# Designing a minibinder for ribosomal protein bS6

A tryptophan stands out at the binding site of small ribosomal subunit protein bS6 from Bdellovibrionales, on a surface formed by strands, helices and loops.

Target sequence: MEWKMDKENNNYELVVIMHPETSEEDTKAFFKRVDSTLESQFKGKIESINTWGNRRLANPIKRIANGVYFHVLFSAQASSIIELERIMGIDDKVLRFMHTVLDKRVPLSKHLDQYHTTLQEVQASVEKRLAKRQTLRKNSF

Starting binder, 77 residues: QFDYKNLSSDPTDKEFFRLLLIVADNYPVPKKEKDIEKVLKKFLDFFIKDEKDVSKKTTKKLKKKFKKKYKKKKKKQ

All structures and effects described here come from computation, not from laboratory experiments. Each round makes substitutions in the working design, the best binder so far. Substituted residues always belong to the binder, and the partners they contact belong to the target.

## Round 1

What comes of isoleucine in place of Leu7, threonine in place of Pro11 and methionine in place of Phe46?

Prediction: The modelled interface deteriorates. In helix 2, methionine loses the ring's contacts with target Val15 and Ile17, while Ile7 trades Trp52, Val122 and Gln123 for Thr51 and Leu119. Either loss may matter.

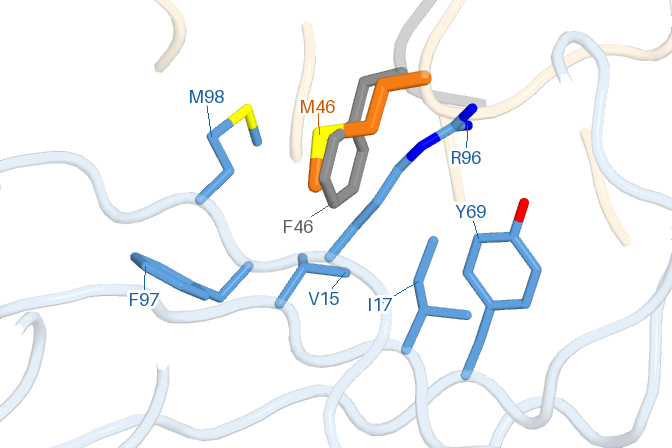
Methionine in place of Phe46 near target Val15 and Ile17, with the old side chain gray, the new orange and target residues blue. Dashes in these pictures mark polar contacts in a single prediction; the description keeps to bonds found in a majority of the models.

## Round 2

How about serine in place of both Asp3 and Thr12?

Prediction: The modelled interface holds steady. These loop residues have little to lose: Asp3 only grazes target Lys28, and the contact between position 12 and Arg129 merely loosens.

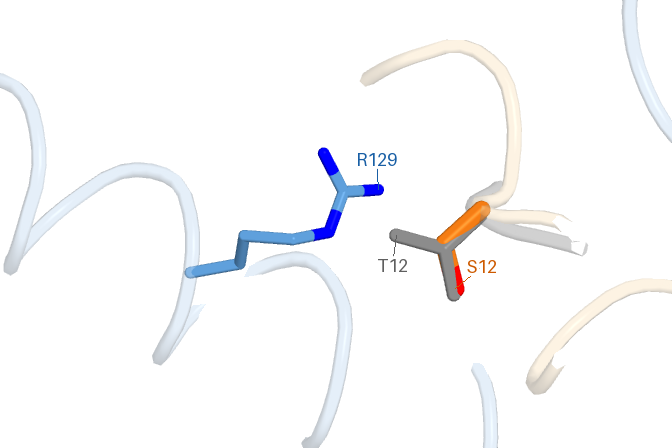
Serine in place of Thr12, beside target Arg129.

## Round 3

What follows from glutamate in place of Asp10, phenylalanine in place of Pro11 and leucine in place of Phe46?

Prediction: The combination is expected to hurt. Glu10 gains a salt bridge to target Arg133 and Phe11 reaches Trp52, but Leu46 gives up Val15, Ile17 and Phe97. Leucine may be too small to span that patch.

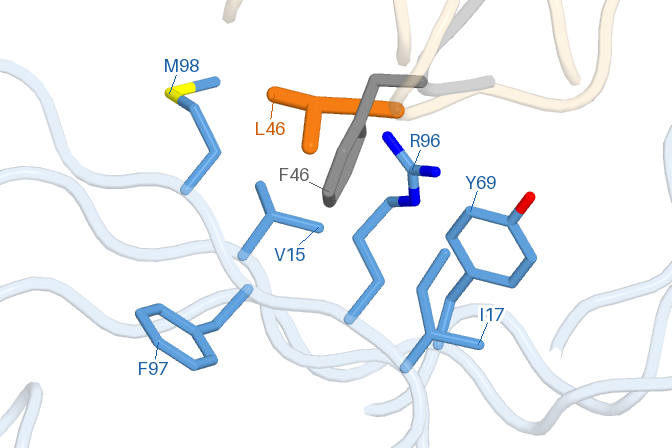
Leucine in place of Phe46, with target Val15, Ile17 and Phe97.

## Round 4

What do serine in place of Thr12 and tyrosine in place of Lys49 do?

Prediction: Little change is expected. Ser12 still rests against target Arg129, and the loop tyrosine only brushes Ala58, which the lysine touches more firmly.

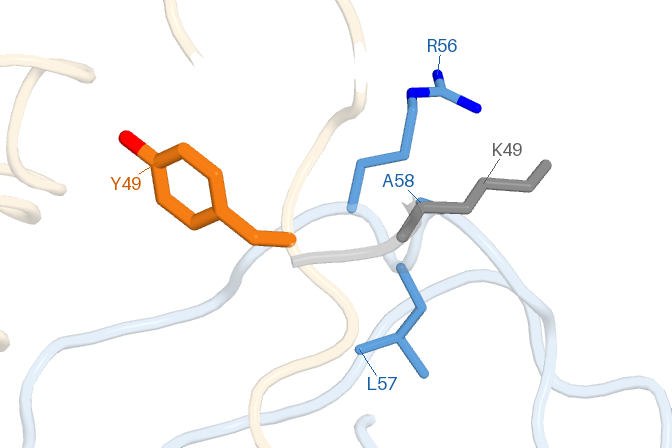
Tyrosine in place of Lys49, near target Ala58.

## Round 5

And asparagine in place of Asp3, with glutamate in place of Asp10?

Prediction: The modelled interface is much the same. Position 3 stays peripheral, and position 10 hydrogen-bonds to target Arg129 through its backbone with either side chain.

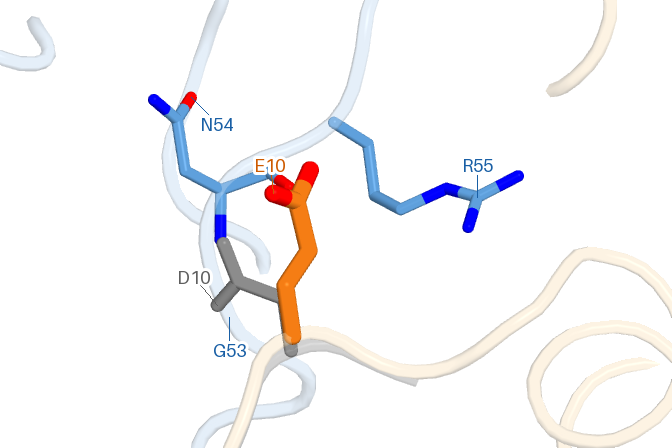
Glutamate in place of Asp10, with target Asn54 and Arg55.

## Round 6

What happens with lysine in place of Arg18, asparagine in place of Ile22 and valine in place of Phe43?

Prediction: These substitutions are expected to hurt. In helix 1, Lys18 loses the salt bridge to target Glu121, and Asn22 sets a polar group against Tyr115, although it hydrogen-bonds to Thr118. The shorter Val43 no longer reaches Met98.

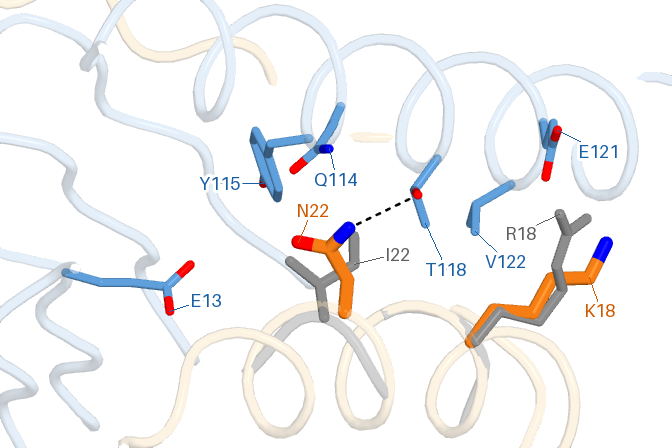
Lysine in place of Arg18 and asparagine in place of Ile22, with target Tyr115, Thr118 and Glu121.

## Round 7

How does the binder fare with alanine in place of Leu19 and valine in place of Ile22?

Prediction: The modelled interface deteriorates sharply. Leu19, in helix 1, spans target Trp52, Leu119 and Val122, whereas alanine touches only Trp52. Val22 keeps its partners, so a gap at position 19 is the likelier cause.

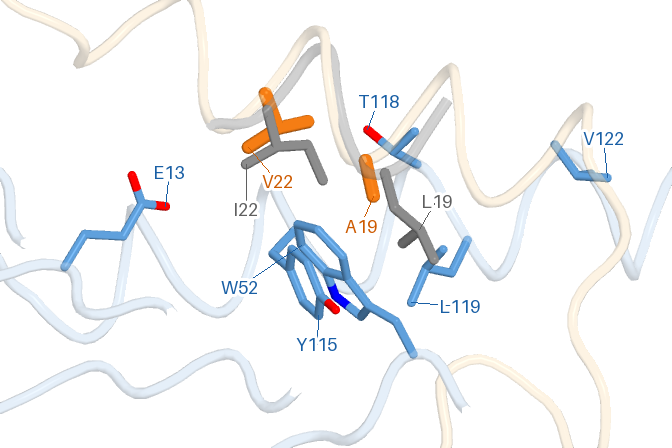
Alanine in place of Leu19 and valine in place of Ile22, with target Trp52, Tyr115 and Leu119.

## Round 8

What about arginine in place of Phe46 and methionine in place of Lys49?

Prediction: The pair is expected to hurt. Of the ring's partners, arginine keeps only target Met98, and its charge probably suits this largely nonpolar patch poorly. Met49 only skims Arg55 and Ala58.

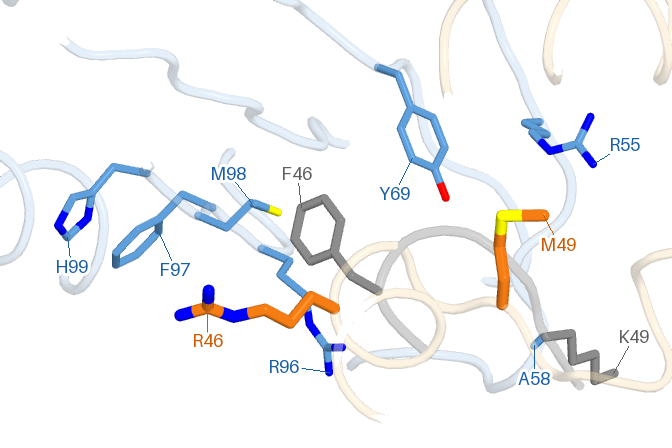
Arginine in place of Phe46 and methionine in place of Lys49, with target Ala58 and Met98.

## Round 9

What results from asparagine in place of Asp10, tyrosine in place of Leu19 and methionine in place of Pro28?

Prediction: This is expected to hurt badly. The binder cannot be placed reliably, so its new contacts are unknown. Tyrosine might overfill the space among target Trp52, Leu119 and Val122.

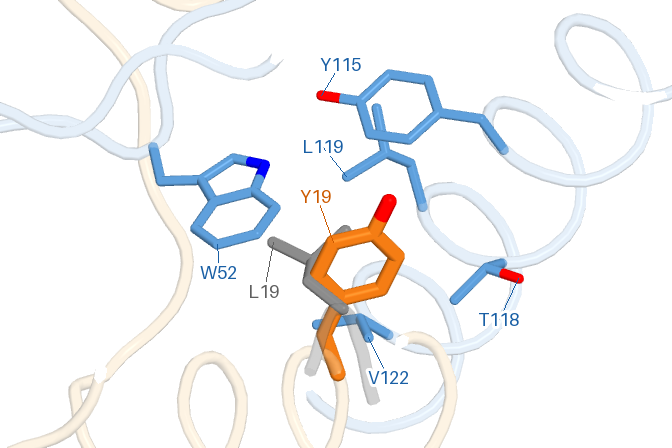
Tyrosine in place of Leu19, with target Trp52, Leu119 and Val122.

## Round 10

How about leucine in place of Glu15, lysine in place of Asn26 and tryptophan in place of Phe46?

Prediction: The modelled interface deteriorates severely, leaving no trustworthy arrangement to inspect. Leucine cannot reproduce Glu15's polar bonds to target Ser125 and Arg129, and tryptophan may crowd its patch, but neither explanation is tested alone.

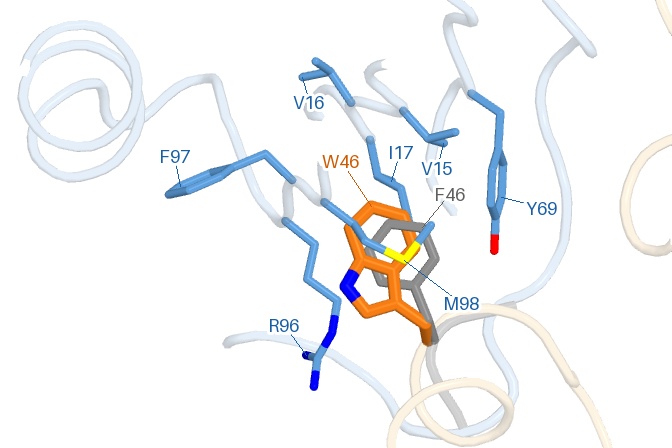
Tryptophan in place of Phe46, with target Val15, Ile17 and Met98.

## Round 11

What comes of phenylalanine in place of Leu7, aspartate in place of Ser8 and asparagine in place of Leu19?

Prediction: Together they are expected to hurt greatly. Phe7 hardly engages the target, Asp8 loses serine's hydrogen bonds to Gln123, and polar Asn19 abandons Leu119 and Val122.

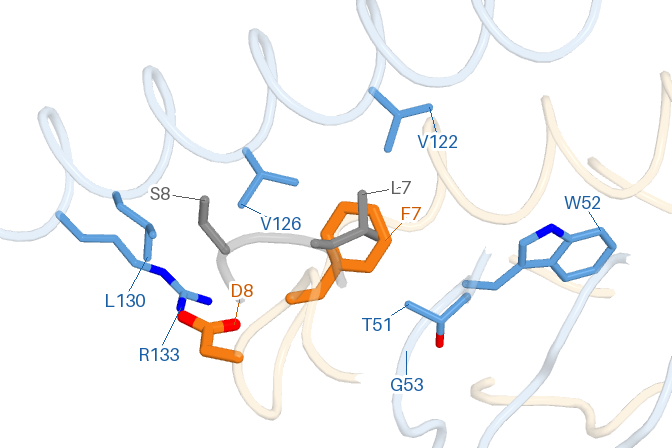
Phenylalanine in place of Leu7 and aspartate in place of Ser8 near target Thr51 and Trp52, with the old binder overlaid on the new pose.

## Round 12

What do histidine in place of Leu19, tryptophan in place of Tyr27 and leucine in place of Ile48 do?

Prediction: The modelled interface deteriorates markedly. Contacts explain little: His19 keeps leucine's partners and adds a hydrogen bond to target Trp52, though binder Ser8 loses Gln123. Burying a polar ring may be costly.

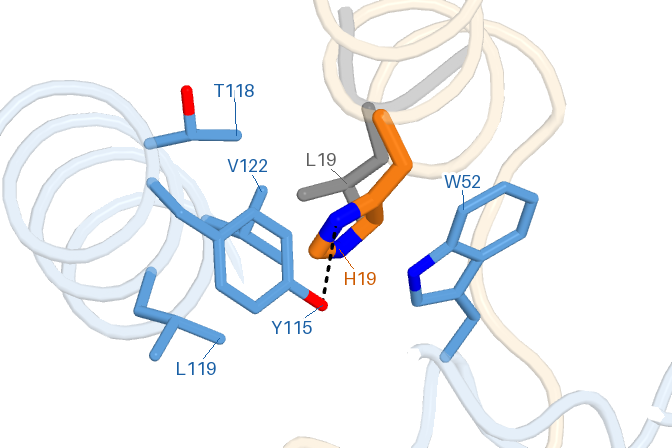
Histidine in place of Leu19, with target Trp52 and Tyr115.

## Round 13

What follows from leucine in place of Lys5, tryptophan in place of Ser9 and aspartate in place of Thr12?

Prediction: The expected effect is neutral. Trp9 spreads over target Trp52, Leu119 and Val122, and Asp12 pairs with Arg129. Binder Tyr4, Asn6 and Leu7 lose contacts, however, so the loop seems to exchange one grip for another.

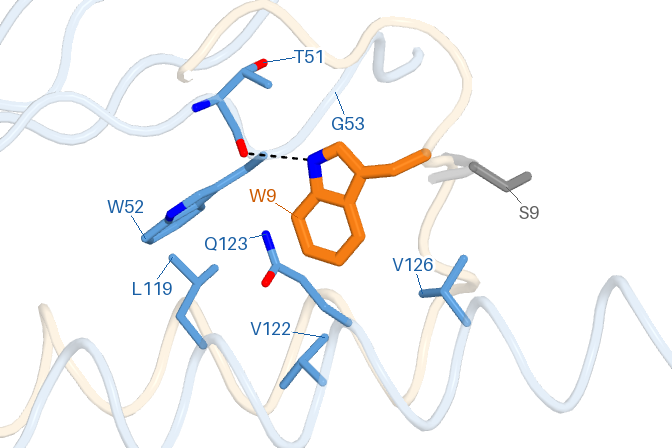
Tryptophan in place of Ser9, with target Trp52, Leu119 and Val122.

## Round 14

And tyrosine in place of Phe16, threonine in place of Pro28 and isoleucine in place of Phe43?

Prediction: The set is expected to hurt severely, and no dependable placement emerges. In the working design, Phe16 of helix 1 nestles among target Trp52, Arg55 and Tyr69, where an added hydroxyl may fit poorly.

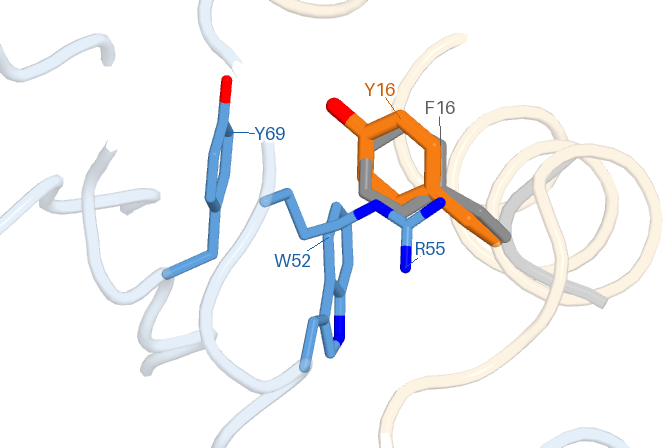
Tyrosine in place of Phe16, with target Trp52, Arg55 and Tyr69.

## Round 15

What happens with serine in place of Asn26 and tyrosine in place of Phe47?

Prediction: Here the modelled interface deteriorates. Ser26 keeps the hydrogen bond to target Glu13 but loses Leu102. Tyr47 retains its packing partners but drops a backbone hydrogen bond to Tyr69. The starting binder remains the working design.

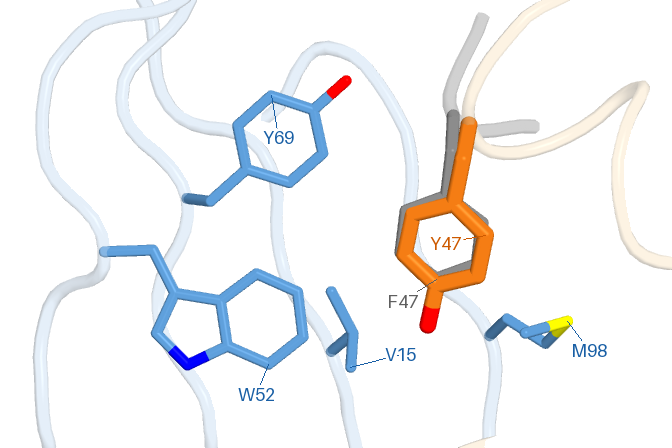
Tyrosine in place of Phe47, with target Val15, Tyr69 and Met98.

## Round 16

What about leucine in place of Pro11, glycine in place of Ile48 and tyrosine in place of Lys49?

Prediction: The modelled interface improves, and all three loop substitutions enter the working design. Leu11 adds nonpolar contact with target Trp52, while Tyr49 lies against Ala58. Gly48 forms backbone hydrogen bonds with Ala58 and Asn59, perhaps because glycine lets the chain approach more closely than isoleucine does.

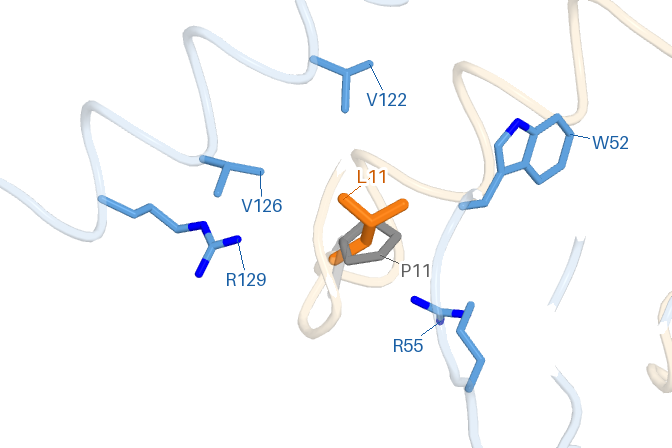
Leucine in place of Pro11, with target Trp52 and Arg55.

## Round 17

How does the binder fare with isoleucine in place of Leu11 and valine in place of Asp45?

Prediction: The pair is expected to help, and both are carried forward. Their own contacts do not show why: Ile11 loses target Trp52, and Val45 in helix 2 forfeits a salt bridge to Arg96. The benefit may be indirect, as binder Leu20 now meets Trp52 and binder Arg18 meets Thr118.

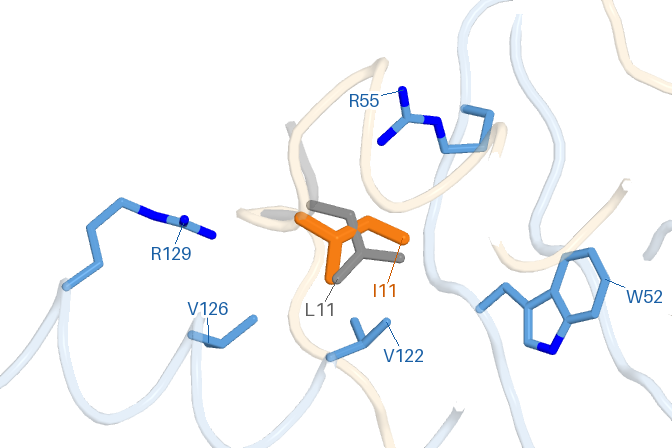
Isoleucine in place of Leu11, with target Trp52 and Arg55.

## Round 18

What results from tyrosine in place of Phe16, valine in place of Ile22 and methionine in place of Asn26?

Prediction: The modelled interface deteriorates. Tyr16 loses target Tyr69, again suggesting an unwelcome hydroxyl. Met26 reaches His111 but gives up the hydrogen bond to Glu13, while Val22 keeps its partners.

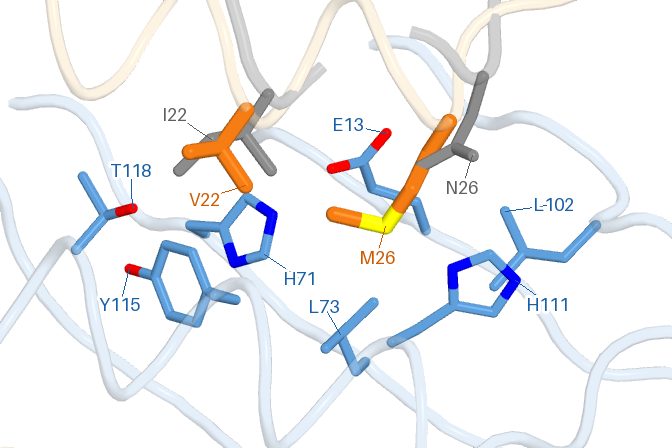
Methionine in place of Asn26 and valine in place of Ile22, with target Glu13, His111 and Tyr115.

## Round 19

What do glycine in place of Ser9 and serine in place of Thr12 do?

Prediction: They are expected to hurt. Both positions only graze the target before and after, so their contacts offer no explanation. A looser loop might unsettle the interface, where binder Leu19 loses target Leu119.

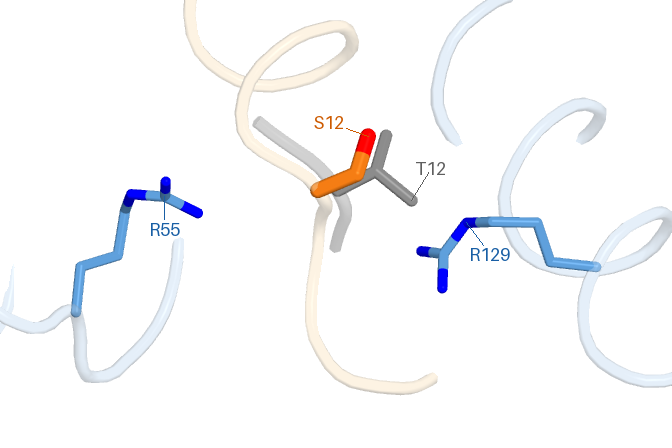
Serine in place of Thr12, with target Arg55 and Arg129.

## What does this target want from a binder?

The best design comes from round 17, with a modelled interface greatly improved over the start. It carries isoleucine in place of Pro11, valine in place of Asp45, glycine in place of Ile48 and tyrosine in place of Lys49.

Final sequence: QFDYKNLSSDITDKEFFRLLLIVADNYPVPKKEKDIEKVLKKFLVFFGYDEKDVSKKTTKKLKKKFKKKYKKKKKKQ

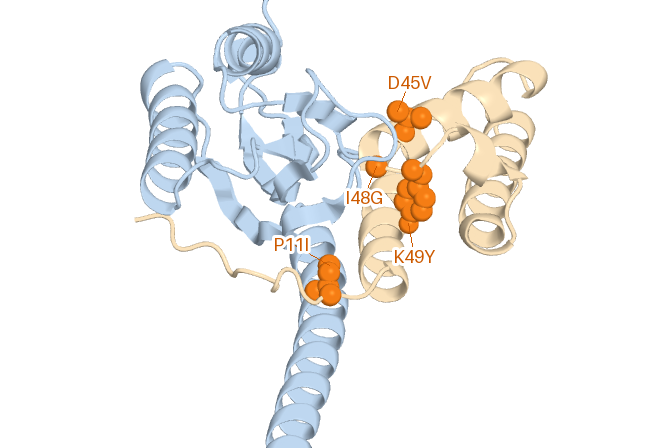
The final complex, with the target pale blue, the binder pale orange and the changed side chains as orange spheres.

The predictions favor a nonpolar core in two parts. Binder Phe16 and Leu19 cover target Trp52 and its neighbors, while binder Phe46 and Phe47 cover the strand surface around Val15, Tyr69 and Met98. Around that core they favor matched polar groups: binder Asp13 with target Arg55, Glu15 with Arg129, Arg18 with Glu121, and Asn26 with Glu13. An aliphatic residue at binder position 11, valine at 45 and glycine at 48 are favored in combination, though none is tested alone.

The predictions disfavor smaller, polar or aromatic replacements for Leu19, departures from Phe46, and tyrosine at 16 or 47, with the caution that each comes alongside other substitutions. They tolerate changes at peripheral position 3, and they do not reward extra contacts for their own sake.